Biochemist: The target is GrpE from a Parcubacteria group bacterium: MTDDDKKLKNEAENEDITFETELDSDNAKDPVEMIKTLKEKLKISQKERQEYLEGWQRTKADFVNAKKHEEEERGEFVKFSKRELIKELLPTLDSFHTAFGNKEAWEKVDLNWRMGVQYIYSQLLGALEKHGITLIDPKVGEPFDPAKHASISTVPTANKAEDHTVQAVVQKGYALHGKILEPARVKIYEYRE

The starting design is an antibody Fv: VH: QVELVQSGAEVKKPGESLKISCKGSGYTFRWAAMGWVRQAPGKGLEWMGIIFPVTGDTRYSPSFQGQVTISADKSISTAYLQWSSLKASDTAMYYCARTGYGEIQYSFDYWGQGTLVTVSS VL: DIALTQPASVSGSPGQSITISCTGTSSDVGRFGGVSWYQQHPGKAPKLMIYEDSNRPSGVSNRFSGSKSGNTASLTISGLQAEDEADYYCSSFIYDTPTHVFGGGTKLTVL

Backbone model:
């Protein structure tokens, strides 16, 4: 670096302005050995400088890699930062699904009010889907998937082809950006001869 | 990619019944409402009604109440518009159009290609 | 009894700005969900251009803008191009009935 180069140059110039051990008889008496000693000291100093440079370069690379890792972690944090709030809203969605599913009671409500509630549900669902929420709502007859579904009971069947398929969805499940928040709670068929 | 595909053009006589379809794909069909819009030849758009497939609830424009039946089969992601007895005045282009989500839910963000219904002797 | 009134036609030259009005018969127009605008070329399905008075869906040119003041919504097309020649419809959701209503349509001619 330019500033480091200037500093090194200045230090070399300052070494010519010397501490004086004047009349140092060791210097006068063994000039060949002094040259050898100074060469060894220079070589060690140059090696140490190179080691510091390499260490600095390695630390700089580690810092760049750490910043990349932090940026990736921040992205995941933003994606899932609303997880607990969203989980608190899930019972509200379940309440809508329960009201819609209770056909007898639902159909007694005035049509204008029923349509208004459905528009409100659509608005809430749309907002949640924009933020990465998807519904887990398997169809009857769909194979049971333990990654997405939780079996709460079984229903006997004489039809072997129905074994371990969804008989009913008791409570819908939810995922956030593909990660399960709540599995769908289902009843499954169980084959019995 | 959201897509609404309607059944093909129909040529009918007065008094005949007709059921046309609109199949939605690329979204969760049961959670978006589906509207039907009529356009008589050379005329403007007329909202006929809407269905919420999750409940089966329908609402009709007063001008079309009792004139048509709107239905849906959410298991095959399809909405229907049906006449029990066609009239010559039913000659028109018929579009299905779904509502969007959130702010768009009061607007029709995707439309079918249209089904031309011609009713003549 | 709620109606949306549009002029039957408007015209403009390429590069000009034009405005299409949509006036409702009551203050309930656009109260819930605003006013939306649709473009329809001959023989084609309508396309949503503006929703909630002023919002553009993805893929709609920023030459199209919407506004609403009182019972009147407006669609403005700037930098008019030949491809903008089409019929334009406003629409509103009326919560109390709950119904949708379309305006009578406006034919835009590019001279």
């Amino acid at each position: 670096m330019t500033d480091d180069d200037k500093k090194l140059k200045n230090e070399a110039e300052n070494e010519d302005i010397t501490f004086e051990t004047e009349l140092d008889s060791d210097n006068a008496k063994d000039p060949v050995e002094m040259i050898k000693t100074l060469k060894e000291k220079l070589k060690i100093s140059q090696k140490e400088r190179q080691e510091y440079l390499e260490g600095w370069q390695r630390t700089k690379a580690d810092f760049v890699n750490a910043k990349k890792h932090e940026e990736e972690e921040r992205g995941e944090f933003v994606k899932f930062s609303k997880r607990e709030l969203i989980k608190e809203l899930l019972p509200t969605l379940d309440s809508f699904h329960t009201a819609f599913g209770n056909k007898e009671a639902w159909e007694k409500v005035d049509l204008n009010w029923r349509m208004g509630v459905q528009y409100i549900y659509s608005q809430l669902l749309g907002a949640l889907e924009k933020h990465g929420i998807t519904l887990i709502d398997p169809k009857v007859g769909e194979p049971f998937d333990p990654a997405k579904h939780a079996s709460i009971s079984t229903v006997p069947t004489a039809n072997k082809a129905e074994d371990h398929t969804v008989q009913a969805v008791v409570q819908k499940g939810y995922a956030l950006h593909g990660k399960i928040l709540e599995p769908a709670r289902v009843k499954i068929y169980e084959y019995r001869e | 990619q959201v897509e609404l595909v309607q059944s093909g053009a129909e040529v009918k006589k007065p008094g005949e019944s007709l059921k046309i379809s609109c199949k939605g794909s690329g979204y969760t069909f049961r959670w978006a409402a589906m509207g039907w819009v009529r356009q008589a030849p050379g005329k403007g758009l007329e909202w006929m009604g809407i269905i919420f497939p999750v409940t089966g609830d329908t609402r009709y424009s007063p001008s079309f109440q009792g004139q048509v039946t709107i239905s849906a089969d959410k298991s095959i992601s399809t909405a229907y518009l049906q006449w029990s007895s066609l009239k010559a005045s039913d000659t028109a282009m018929y579009y299905c159009a779904r509502t969007g989500y959130g702010e768009i839910q009061y607007s029709f963000d995707y439309w079918g290609q249209g089904t031309l219904v011609t009713v003549s002797s | 009894d709620i109606a949306l009134t549009q002029p039957a036609s408007v015209s403009g030259s390429p590069g000009q700005s034009i405005t299409i009005s949509c006036t409702g018969t009551s203050s309930d127009v656009g109260r819930f969900g605003g006013v939306s605008w649709y473009q329809q070329h001959p023989g084609k399905a309508p396309k949503l251009m503006i929703y909630e008075d002023s919002n553009r869906p993805s893929g709609v040119s920023n030459r199209f803008s919407g506004s609403k003041s009182g019972n009147t919504a407006s669609l403005t097309i700037s930098g008019l191009q030949a491809e903008d020649e089409a019929d334009y419809y406003c629409s509103s959701f009326i919560y109390d009935t709950p119904t949708h209503v379309f305006g009578g349509g406006t034919k835009l001619t590019v001279l």

How does it sit?

Structural biologist: Every structure and binding outcome here is predicted by a model, not measured. H: and L: mark the antibody's heavy and light chains, target residues have no prefix, and numbering is sequential along each chain.

The antibody sits mainly on helices. H:Phe52, H:Gln105, H:Tyr106, L:Phe93 and L:His100 surround Tyr119, while H:Trp31 lies against Leu125, Glu129 and Leu135.

Biochemist: H:Asp57 hydrogen-bonds to Trp106 and Gln118 and forms a salt bridge with Arg114. How would H:Asp57 to Ala change the interaction?

Structural biologist: It would weaken it, the model predicts. No reliable pose emerges, but alanine lacks the carboxylate those bonds need, which probably explains the loss.

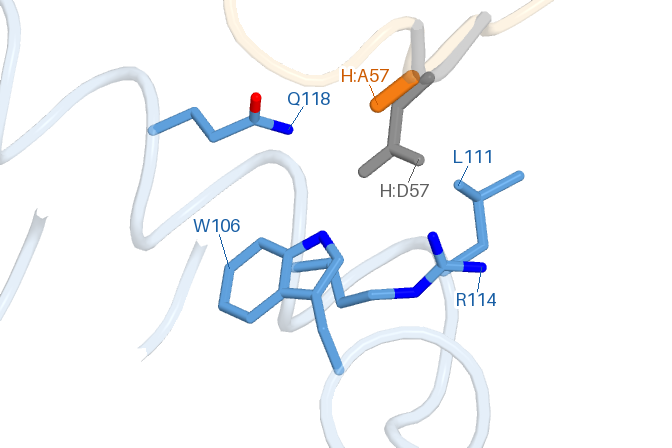
H:Asp57 to Ala laid onto the parent pose, with the old side chain gray, the new one orange, and target Trp106, Leu111, Arg114 and Gln118 blue. These views use one predicted model apiece and draw its polar contacts as dashes; the description keeps to bonds found in a majority of the models.

Biochemist: H:Phe52 rests against Met115, Gln118 and Tyr119. H:Phe52 to Asp: good idea or bad?

Structural biologist: Bad idea; predicted binding drops sharply. The pose is uncertain, but a small charged group is presumably a poor substitute for a ring on this largely nonpolar patch.

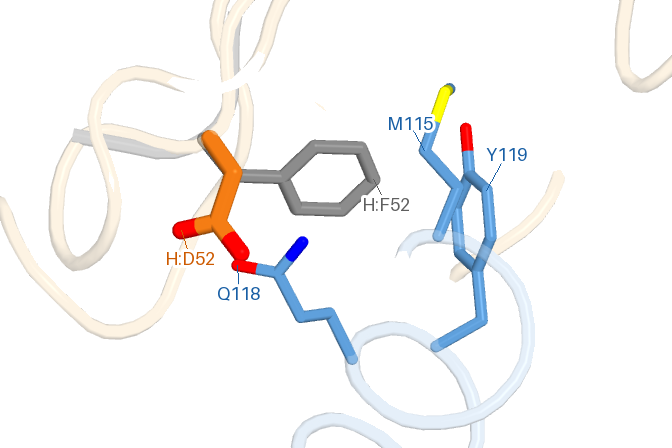
H:Phe52 to Asp laid onto the parent pose, with target Met115, Gln118 and Tyr119.

Biochemist: Back to the aspartate that pairs with Arg114. Is binding better after H:Asp57 to His, or not?

Structural biologist: Not. It's predicted to be worse, and the antibody cannot be placed with confidence. Histidine can hydrogen-bond, so aspartate's charge or compact shape seems to matter.

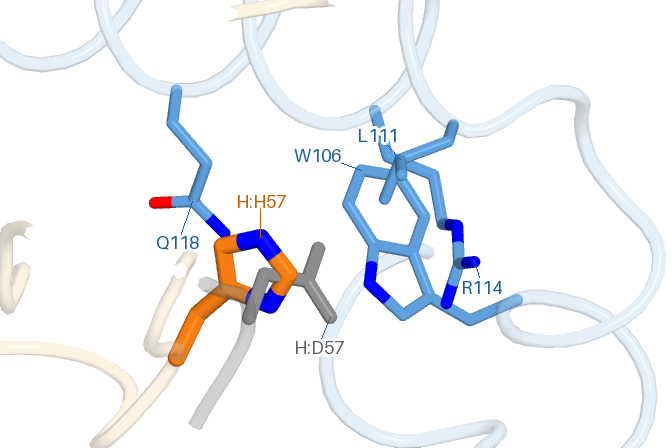
H:Asp57 to His, with target Trp106, Leu111, Arg114 and Gln118.

Biochemist: H:Gly102 only grazes Ser122, Gln123 and Gly126. Explain briefly how H:Gly102 to His changes binding.

Structural biologist: It leaves predicted binding about as is. Histidine meets Gly126 and hydrogen-bonds to Glu129, while H:Tyr101 loses Gly126. Gains and losses may cancel, and the parent sequence stays.

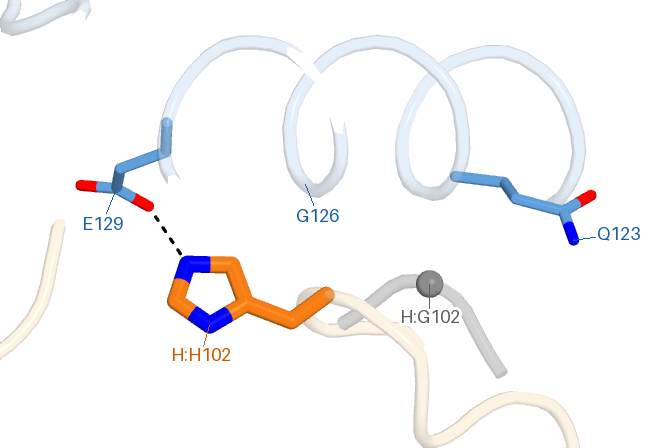
H:Gly102 to His, with target Gln123, Gly126 and Glu129.

Biochemist: L:Pro98 touches Asn112 and Met115. Would you keep L:Pro98 to Phe or drop it?

Structural biologist: Keep it; predicted binding improves, and this becomes the parent sequence. The ring retains both contacts and adds Gly116 and Tyr119. It probably covers helix surface that the target's glycine leaves open. Nearby, H:Arg59 gains a hydrogen bond to Asn112.

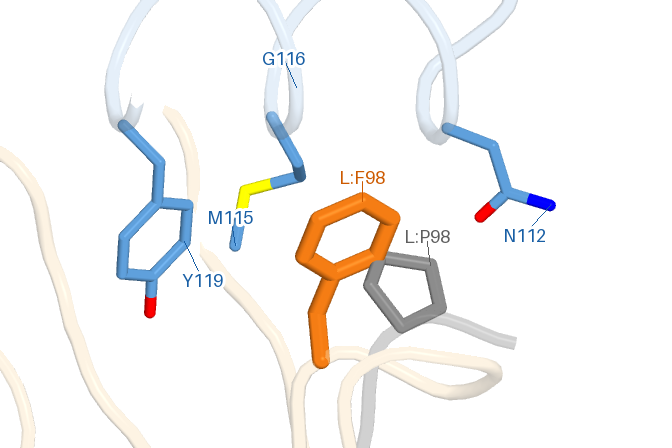
L:Pro98 to Phe, with target Asn112, Met115, Gly116 and Tyr119.

Biochemist: H:Tyr106 leans on Tyr119. How would H:Tyr106 to Arg change the interaction?

Structural biologist: It's expected to weaken it. Arginine still reaches Tyr119, but the backbone hydrogen bond between H:Gly102 and Ser122 goes. A flexible, charged chain may support the loop less well than a ring.

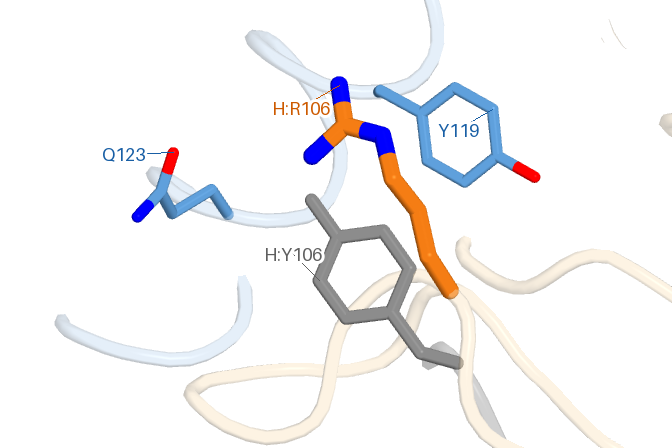
H:Tyr106 to Arg, with target Tyr119 and Gln123.

Biochemist: H:Arg30 forms a salt bridge with Asp137 and hydrogen-bonds to its backbone. Is H:Arg30 to Thr a good idea or a bad one?

Structural biologist: Neither, really. Computed binding holds steady, and the swap isn't kept. Threonine makes no lasting contact, suggesting that the bonds to this target loop add little overall.

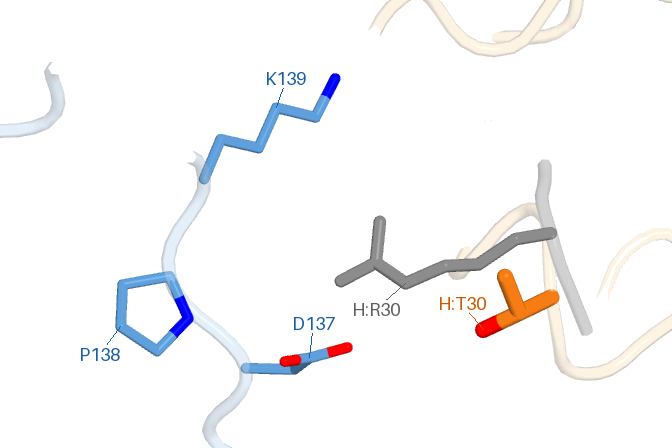
H:Arg30 to Thr, with target Asp137, Pro138 and Lys139.

Biochemist: Returning to the ring against Tyr119, is binding better after H:Tyr106 to Ile?

Structural biologist: No, it's far worse in the prediction. Isoleucine touches Tyr119, but the antibody shifts, losing hydrogen bonds from H:Arg59 to Asn112 and H:Gly102 to Ser122. Being nonpolar is apparently not enough; a branched side chain may fit badly where a flat ring sits.

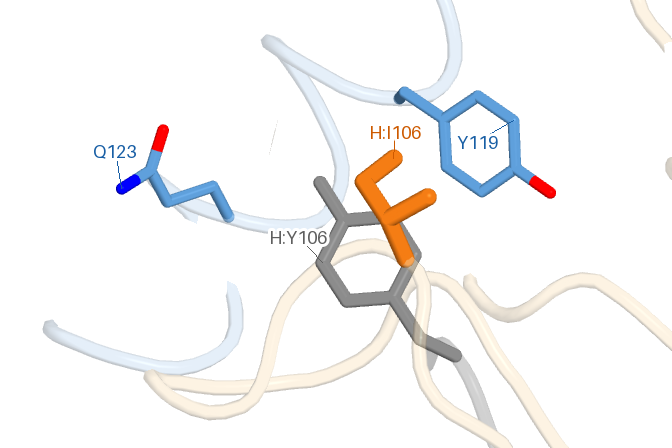
H:Tyr106 to Ile, with target Tyr119 and Gln123.

Biochemist: H:Glu103 has a salt bridge to Lys130. What does H:Glu103 to Asp do?

Structural biologist: It leaves modelled binding much the same. The shorter acid keeps the bridge and adds a hydrogen bond to Gln123. Either acid seems to serve, and glutamate stays.

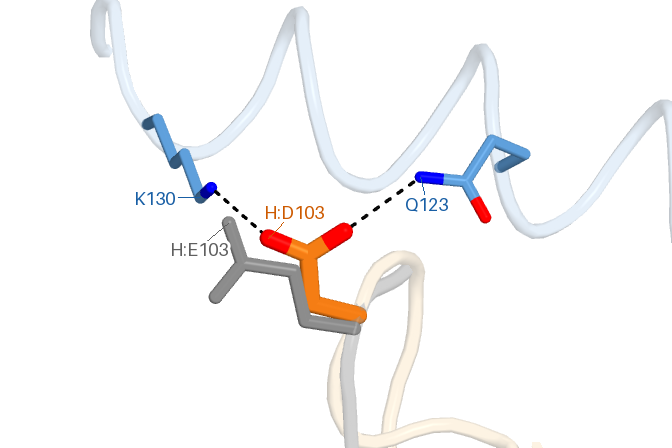
H:Glu103 to Asp, with target Gln123 and Lys130.

Biochemist: H:Arg30 to Ile replaces Asp137's partner with something nonpolar. Keep it or drop it?

Structural biologist: Either way; predicted binding hardly shifts, so the parent sequence stands. Isoleucine settles against Lys172 and H:Trp31 picks up Leu125 and Thr134, perhaps offsetting the lost bonds.

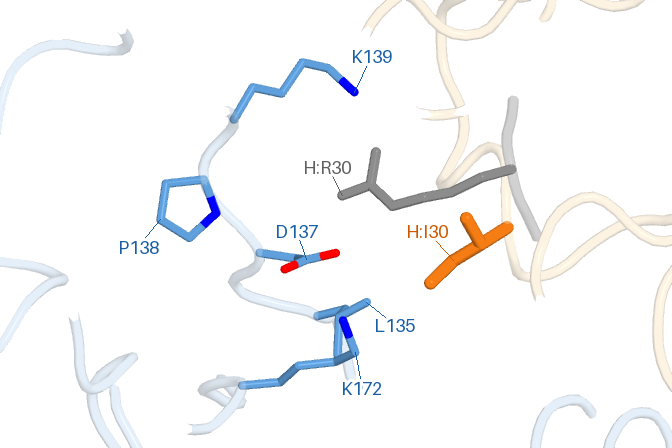
H:Arg30 to Ile, with target Leu135, Asp137 and Lys172.

Biochemist: H:Arg59 hydrogen-bonds to Asn112 and lies along Met115. How would H:Arg59 to Phe change the interaction?

Structural biologist: It would weaken it greatly, by this prediction. The ring contacts Leu111 and Met115 but cannot make the hydrogen bond, and the pose moves. The site probably needs arginine's flexible stem and polar tip.

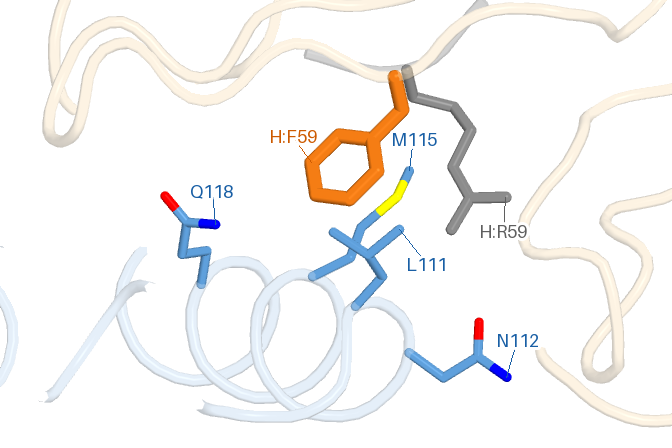
H:Arg59 to Phe, with target Leu111, Asn112, Met115 and Gln118.

Biochemist: H:Tyr106 to Phe takes the hydroxyl off the ring beside Tyr119. Good idea or bad?

Structural biologist: Good idea; predicted affinity rises, making this design the parent sequence. The ring stays on Tyr119, and elsewhere H:Thr28 gains hydrogen bonds to Glu129. Taken with arginine and isoleucine, this suggests a preference for an aromatic ring, though the local contacts don't explain why losing the hydroxyl helps.

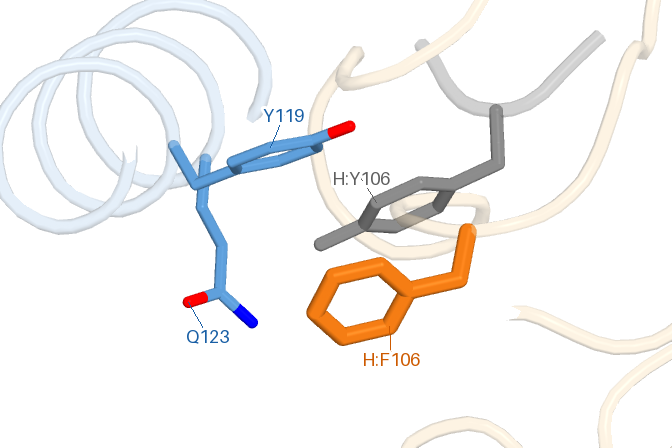
H:Tyr106 to Phe, with target Tyr119 and Gln123.

Biochemist: H:Arg30 now touches Leu135 and pairs with Asp137, close to the like charge of Lys172. Is binding better after H:Arg30 to Trp, or not?

Structural biologist: Not. It's computed to be worse. Tryptophan contacts His97, Leu135 and Lys172, but H:Thr28 loses its bonds to Glu129 and H:Trp31 leaves Tyr121. Since threonine and isoleucine are tolerated in the earlier parent sequence, bulk is a likelier cause than the missing salt bridge.

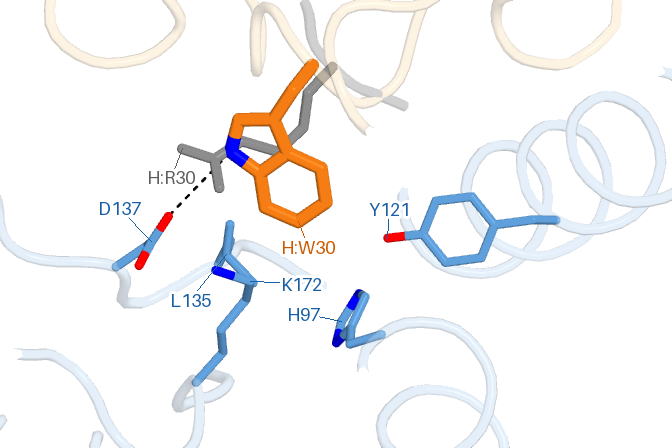
H:Arg30 to Trp, with target His97, Tyr121, Leu135, Asp137 and Lys172.

Biochemist: H:Gln105 lies against Tyr119 and Gln123, hydrogen-bonding to the former's backbone and to the latter. Explain briefly how H:Gln105 to Leu changes binding.

Structural biologist: It erodes predicted binding. Leucine keeps only the packing against Gln123. A branched, wholly nonpolar tip may be ill suited beside that polar residue.

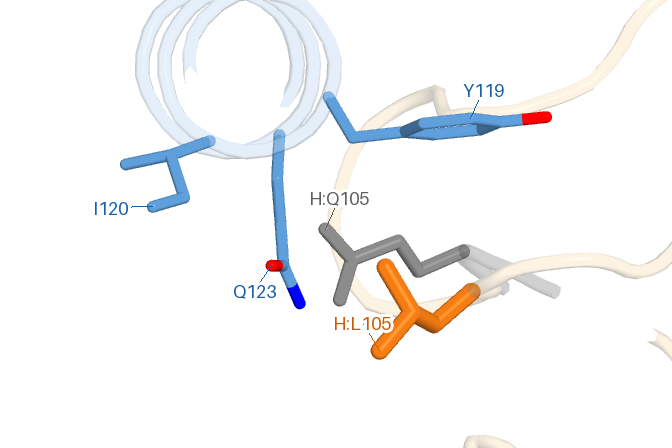
H:Gln105 to Leu, with target Tyr119, Ile120 and Gln123.

Biochemist: At that same spot on Tyr119 and Gln123, would you keep H:Gln105 to Lys or drop it?

Structural biologist: Keep it; modelled binding improves, and it becomes the parent sequence. Lysine also just rests against Gln123, so glutamine's hydrogen bonds look dispensable. Elsewhere, H:Gly100 gains a backbone hydrogen bond with Gln123, H:Ile50 meets Tyr119, and H:Tyr101 meets Ser122. An unbranched chain with a water-friendly tip may let its neighbours settle closer.

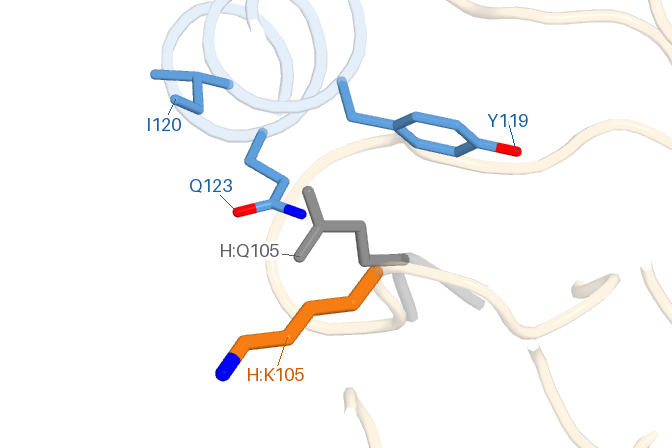
H:Gln105 to Lys, with target Tyr119, Ile120 and Gln123.

Biochemist: H:Thr55 nestles among Phe100, Trp106 and Gln118, hydrogen-bonding to Gln118 and, through its own backbone, to Lys103. How would H:Thr55 to His change the interaction?

Structural biologist: It's predicted to weaken it severely. Histidine touches Phe100, Lys103 and Trp106 and bonds to Phe100's backbone, but loses Gln118, while H:Trp31 comes off Glu129. The ring is probably too large for threonine's niche.

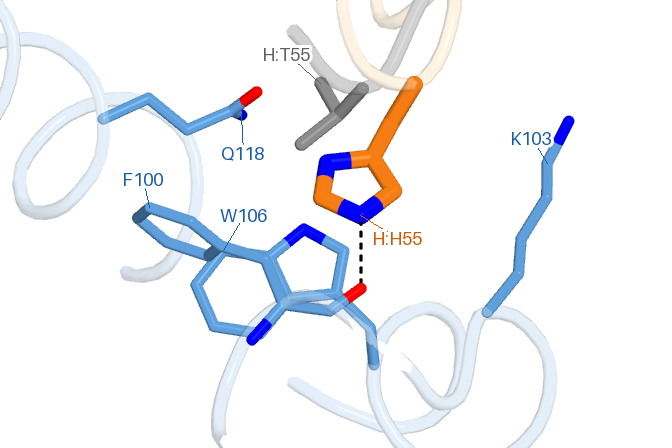
H:Thr55 to His, with target Phe100, Lys103, Trp106 and Gln118.

Biochemist: Which design comes out best overall?

Structural biologist: The one carrying L:Pro98 to Phe, H:Tyr106 to Phe and H:Gln105 to Lys. It is predicted to bind far better than the start, with a confidently modelled interface. Its sequence is: VH: QVELVQSGAEVKKPGESLKISCKGSGYTFRWAAMGWVRQAPGKGLEWMGIIFPVTGDTRYSPSFQGQVTISADKSISTAYLQWSSLKASDTAMYYCARTGYGEIKFSFDYWGQGTLVTVSS VL: DIALTQPASVSGSPGQSITISCTGTSSDVGRFGGVSWYQQHPGKAPKLMIYEDSNRPSGVSNRFSGSKSGNTASLTISGLQAEDEADYYCSSFIYDTFTHVFGGGTKLTVL

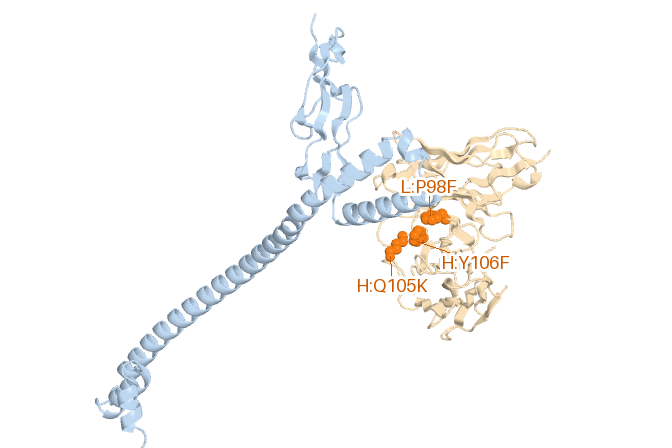
The whole final complex, with the target pale blue, the binder pale orange and the side chains that differ from the start as orange spheres.

Biochemist: So what does this target want from a binder?

Structural biologist: The predictions favor aromatic rings around Met115 and Tyr119, supplied by H:Phe52, H:Phe106 and L:Phe98. Beside them they favor specific polar partners: small H:Thr55 at Gln118, acidic H:Asp57 at Trp106, Arg114 and Gln118, and long H:Arg59 at Asn112. Against Gln123, H:Lys105 fares best of the side chains tried.

There is more freedom at H:Glu103, where either acid serves, and at H:Arg30, which tolerates smaller residues but not tryptophan. The predictions argue against removing the acid at H:Asp57 or putting leucine at H:Lys105. They argue most strongly against trading the central rings for an acid or a branched chain, or forcing rings in at H:Thr55 and H:Arg59.